# Fitting a nanobody to a PilZ domain

The target is a PilZ domain-containing protein from an Acidobacteriota bacterium, and the site mixes hydrophobic side chains with acidic and basic ones. A binder must cover the oily surface while accommodating the charges around it. All structures and outcomes here come from computation, and none has been measured.

Target sequence: MSVRSFPASEQRRSKRVVTKIRASVLVNLKGRVERFPCIVVNRSEGGLRLRGSFRLKRGQGVEISFDDDLLTVQCRVRWVGEGEAGLETV

Starting nanobody: QVQLVESGGGLVRTGGSLRLSCAASGSVSKKTSTKWYRQAPGLQREWIATIGNRGDTRYASSVEGRFTGSRENEETVYLYLNNLEPEDTAVYYCEVVNVLSGRSYWGQGTQVTVSS

Predicted complex (target, then binder):
């Protein structure tokens, strides 16, 4: 069965959950891991949308740490906006 | 569907040790965290430990220094209970949390009884 192609506004690969979870972005800067606070504003198995004061670049590899759960997820930056970023989980 | 089974409980004397297991069946995401709780008769369930997806750990003050958690793999986590006291008598539960999906799963518990 072939999968019908959809415009991006009409299709998601996984259900997004709206949330406000405190987390941290972990960035390797010159061999040191820097930790920046953020808020995860929605989440799914495949992606995260973050709010925070950080400097990320499209394509950058980062980790997201959910401190209350001791959970660290490897991600890649998909897009960057003012005070926000969209990440793909790896 | 993920199913969890705690095991390793039993009867031990004060000062004894046990190893509890939390074993998951089915497809378990590599992006999960495992938490341990206990419930003594007549008391509310108490969080006692978290074992992260990379094996880092955090403990409640009531058990820190005596209990040690470890992760064998995505499906199996252990909790080592050392220097047990009668006050540690409880049913021990594990919870597997998938923060990305928002789901958590619980086992049925394993009884630990510490005699004088």

Numbering is sequential along each chain, not an antibody scheme. Mutations are always in the nanobody, whose binding loops are CDR1, CDR2 and CDR3. Each design is built from, and compared with, the template: the best sequence so far.

## Design 1

What follows from combining K35H (CDR1), T50Y (CDR2) and N98R (CDR3)?

Prediction: The design scores far below the template and yields no reliable complex. In the template, K35 forms a salt bridge with target D69, T50 rests against target L70, and N98 hydrogen-bonds to target E45. Losing the charge pair or crowding L70 could be responsible, but the mutations cannot be separated.

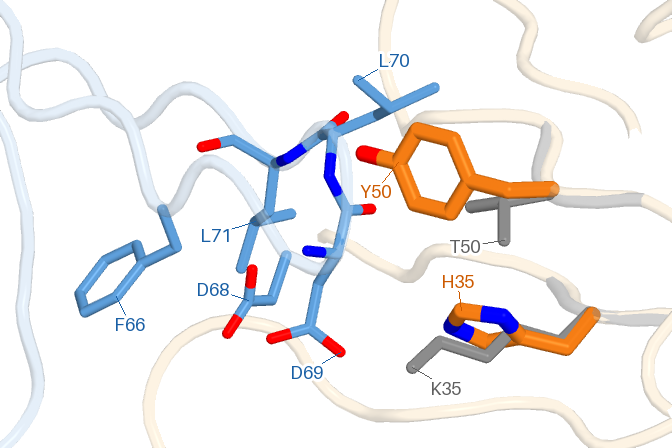
An overlay shows T50Y and K35H near target D69 and L70, with old side chains gray, new ones orange and target residues blue. Dashes in these pictures mark polar contacts in a single prediction; some don't hold up in repeat predictions, and the text doesn't count them.

## Design 2

How does K31H in CDR1 fare?

Prediction: It is tolerated. Histidine keeps lysine's contact with target V73 but drops its hydrogen bond to the target V90 backbone, while binder R54 gains one to target T72. The V90 bond seems dispensable. The template stays.

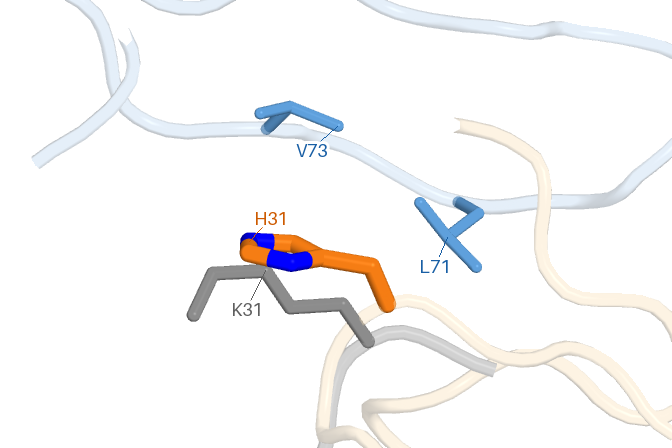
K31H is overlaid beside target L71 and V73.

## Design 3

What does D56T do in CDR2?

Prediction: The design scores level with the template, which is kept. Aspartate lies against target L70, whereas threonine only grazes it, suggesting that this contact contributes little.

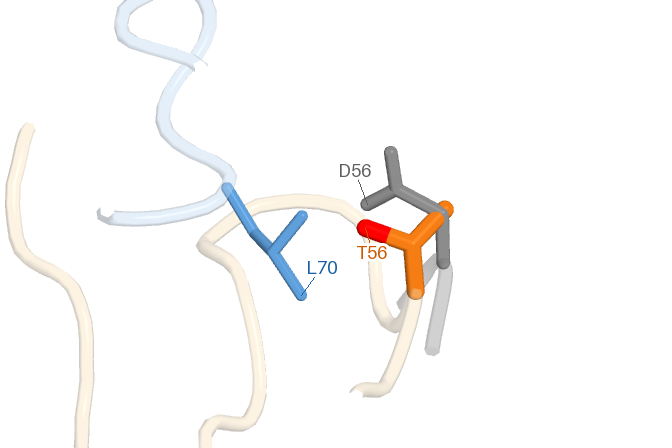
D56T is shown with target L70.

## Design 4

What happens when G52N in CDR2 joins L100G and S101Y in CDR3?

Prediction: The combination is severely damaging, leaving the binding mode uncertain. Template residues G52 and S101 only skim the target, but L100 contacts target E45, L48 and F66 and makes a main-chain hydrogen bond to target R43. Glycine removes that hydrophobic side chain, a plausible cause, though the two enlarged residues might also clash.

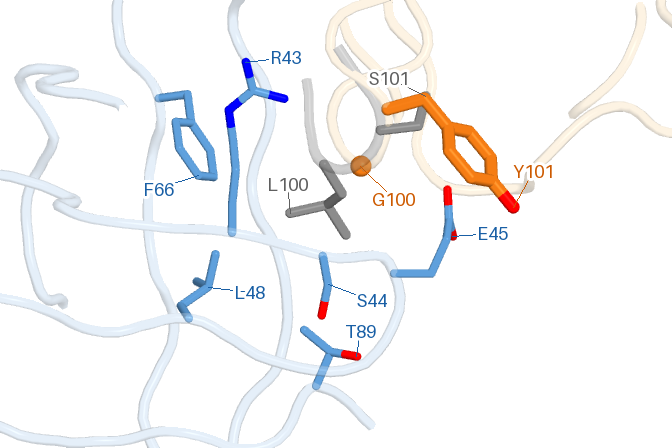
L100G and S101Y are overlaid near target R43, E45, L48 and F66.

## Design 5

How do S33L, R54K and L100Y, one in each loop, perform together?

Prediction: They score far below the template, and no dependable placement emerges. Leucine lacks the hydroxyl of S33, which hydrogen-bonds to the target D69 backbone. Lysine shortens R54's reach toward its salt-bridge partner, target E63, and tyrosine may overfill L100's niche. Any of these could matter.

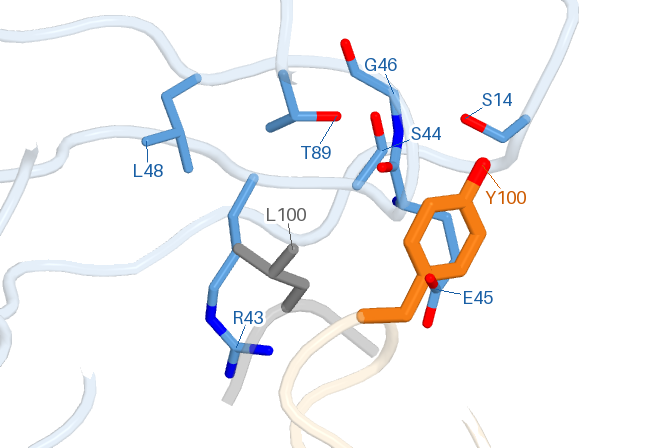
An overlay places L100Y among target R43, E45 and L48.

## Design 6

What is the effect of V97I in CDR3?

Prediction: The score is essentially unchanged, so the template stands. Both side chains merely brush target D69, and the extra carbon apparently finds nothing useful to cover.

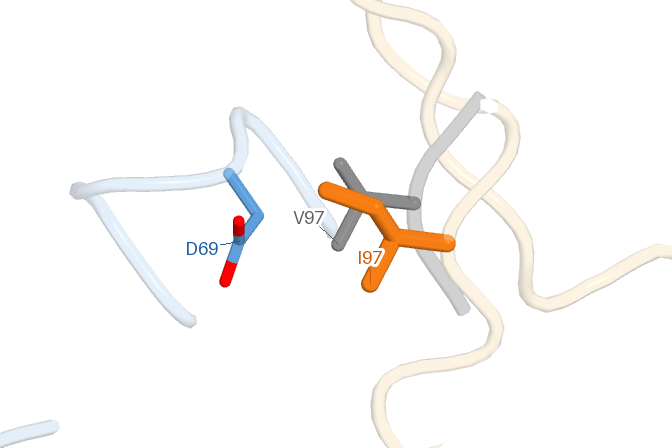
V97I appears beside target D69.

## Design 7

What comes of S33M and K35Y in CDR1, with R54G in CDR2?

Prediction: This is heavily damaging, with no trustworthy complex. The mutations remove S33's hydroxyl and the charges that pair K35 with target D69 and R54 with target E63. These polar links probably help position the nanobody, although their individual worth is unresolved.

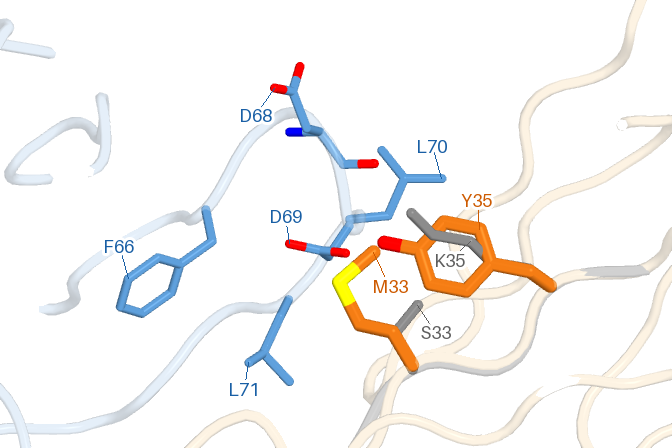
K35Y and S33M are overlaid near target D69, L70 and L71.

## Design 8

How does T57Q in CDR2 combine with N98L and V99Y in CDR3?

Prediction: The design scores below the template. Position 57 remains peripheral, and L98 loses asparagine's hydrogen bond to target E45. V99 sits against target F66, D69 and L71; tyrosine keeps F66, reaches others including L48 and V73, and hydrogen-bonds to the target backbone at S44 and G47. The nanobody also moves, so these added contacts may come at the expense of overall fit.

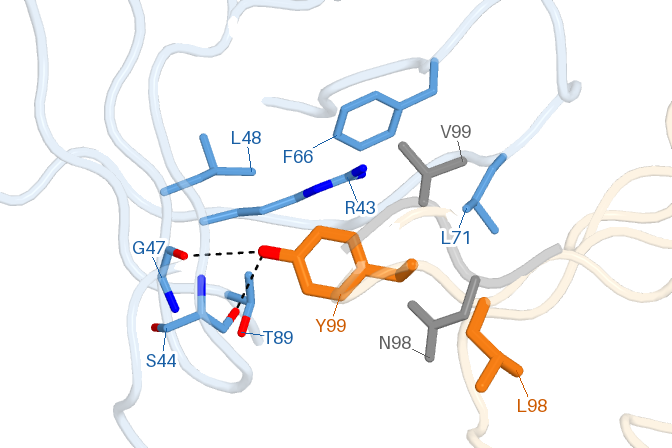
V99Y and N98L are overlaid near target R43, L48, F66 and L71.

## Design 9

What does R58K change in CDR2?

Prediction: The swap is tolerated and the template remains. Lysine still leans on target L70, and its hydrogen bond goes to the backbone of target D68 instead of D67. Either long, basic side chain seems able to serve this short helical stretch.

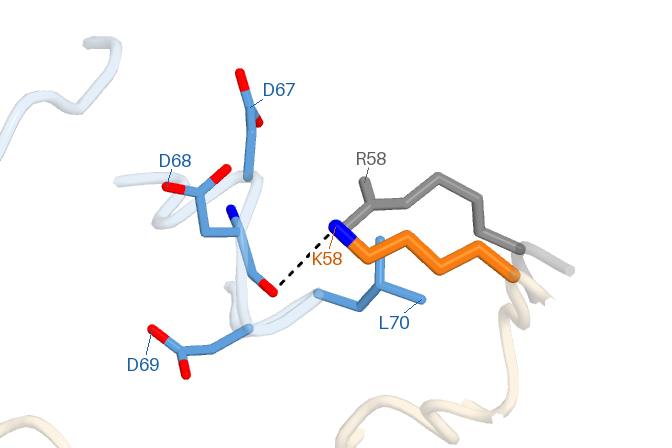
R58K is shown with target D67, D68 and L70.

## Design 10

How does L100D in CDR3 compare with the template?

Prediction: It is damaging. Aspartate gains a hydrogen bond to target T89, but loses leucine's contacts with target L48 and F66 and the main-chain bond to target R43, and the nanobody repositions. A carboxylate is probably ill suited to this oily patch, especially beside the acidic target E45.

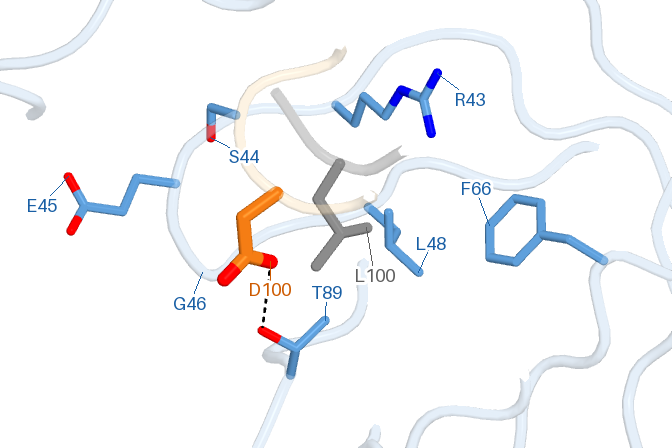
L100D appears among target R43, E45, L48, F66 and T89.

## Design 11

What about S101D, also in CDR3?

Prediction: It scores about the same as the template, which is retained. Serine hardly reaches the target, while aspartate brings a negative charge close to target E45. Water may screen the repulsion at this edge position.

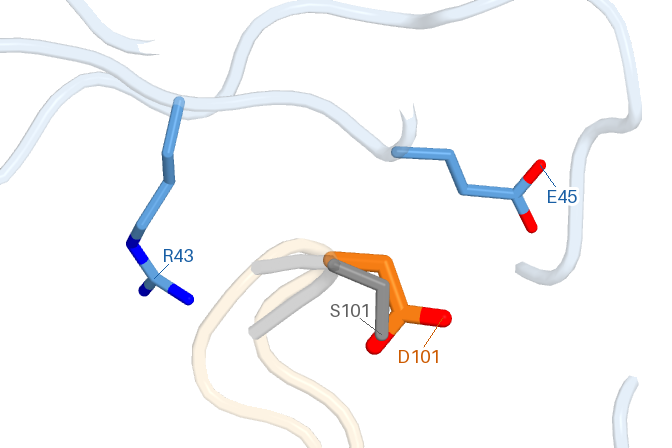
S101D is overlaid beside target R43 and E45.

## Design 12

What does V99Y do alone?

Prediction: The design falls below the template. Tyrosine keeps the main-chain bond to target R43 and contacts with target F66 and L71, but leaves D69 for R43 and L48. The nanobody again sits differently, suggesting that the ring is too bulky here. This mutation may therefore explain much of design 8.

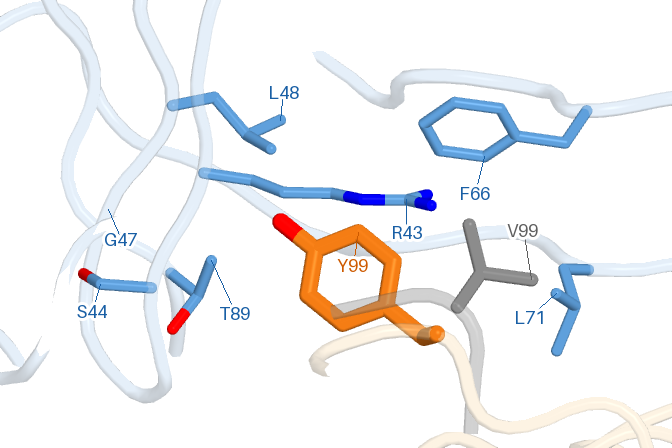
V99Y is shown among target R43, L48, F66 and L71.

## Design 13

How do D56T, V99L and S101A perform together?

Prediction: They are advantageous, and all three enter the new template. L99 keeps the bond to target R43 and contacts with target F66 and L71, and extends to target I21. A101 settles against target E45, while T56 loosens contact with target L70. D56T alone is neutral, which points toward the CDR3 pair. Leucine may fill the hydrophobic space better, but its share is not isolated.

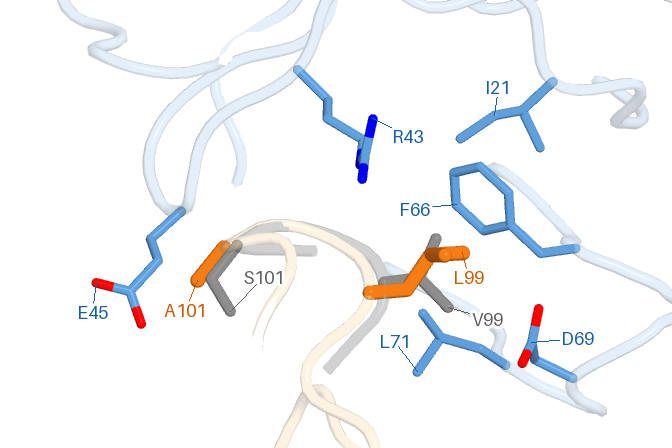
V99L and S101A appear with target I21, E45, F66 and L71.

## Design 14

What results from S33P, G52P and G102D, one in each loop?

Prediction: The design scores far below the template and has no credible docked structure. Proline removes S33's ability to donate a hydrogen bond to target D69. G52 lies just off target D69 and L70, and G102 just off target R43. Two prolines could distort the loops, but no single mutation can be blamed.

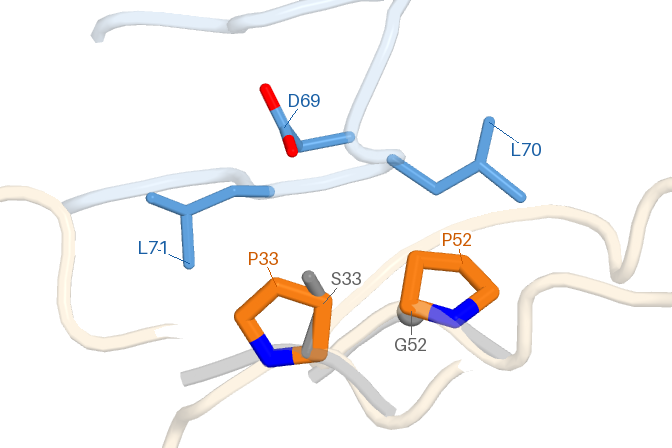
S33P and G52P are overlaid near target D69, L70 and L71.

## Design 15

What if S33P accompanies L99V and G102K?

Prediction: This combination is damaging. P33 touches target D69 and L71 but loses serine's hydrogen bond, and V99 gives up target I21 and F66. K102 reaches target V17 while placing a positive charge near target R43. Each of these losses, and the repulsion, could contribute.

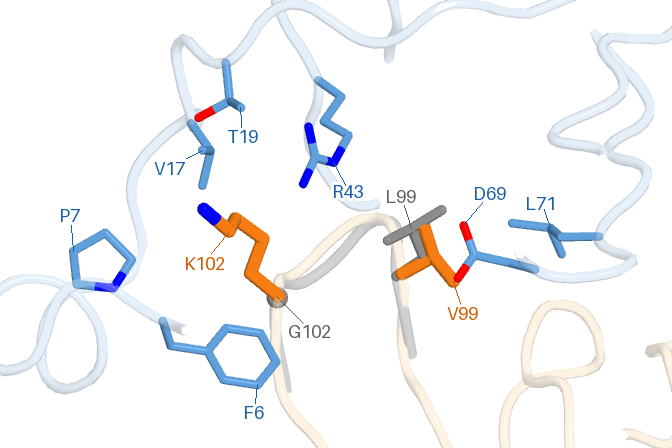
An overlay shows L99V and G102K near target V17, R43 and L71.

## Design 16

What does G102D do alone in CDR3?

Prediction: It scores above the template and is adopted. Aspartate contacts target V17, which glycine does not reach. Its charge may also suit nearby target R43 better than lysine's, although no salt bridge is modelled. The failure of design 14 thus probably involves one or both prolines.

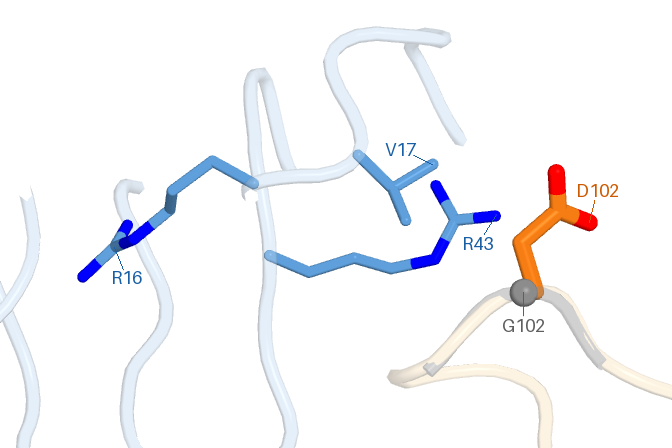
G102D is shown with target R16, V17 and R43.

## What the target wants

Design 16 is the best overall. Carrying D56T, V99L, S101A and G102D, it scores far above the starting nanobody and has a confidently predicted interface.

Final nanobody: QVQLVESGGGLVRTGGSLRLSCAASGSVSKKTSTKWYRQAPGLQREWIATIGNRGTTRYASSVEGRFTGSRENEETVYLYLNNLEPEDTAVYYCEVVNLLADRSYWGQGTQVTVSS

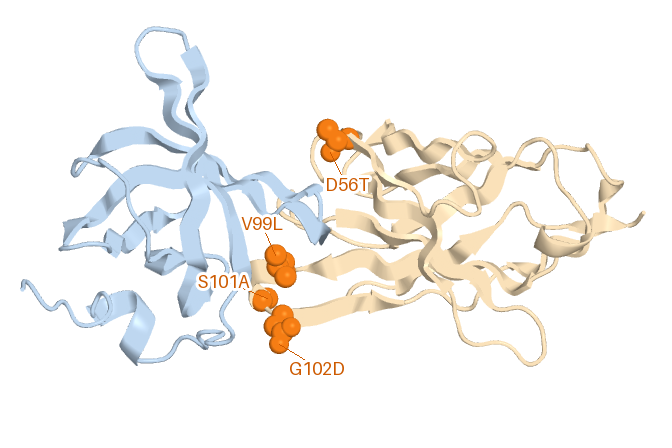
The final complex shows the target in pale blue and the nanobody in pale orange, with mutated side chains as orange spheres.

The predictions favor medium-sized aliphatic side chains at binder positions 99 and 100, where two leucines together cover target I21, F66, L71 and V73, and the main chain at 99 bonds to target R43. Next to them, they favor a small residue at 101 and aspartate at 102.

They also favor keeping the surrounding polar links, though these are never tested singly: binder S33 and K35 to target D69, R54 to target E63, and N98 to target E45. Binder N53, never mutated, hydrogen-bonds to the backbone of the target strand at L70 and T72, while T50 and a basic residue at 58 flank target L70. Positions 31, 56 and 97 accept the replacements tried.

The clearest things to avoid are tyrosine at 99 and aspartate at 100. Replacing S33 or G52, or putting lysine at 102, is also suspect, but only on the evidence of combined mutations.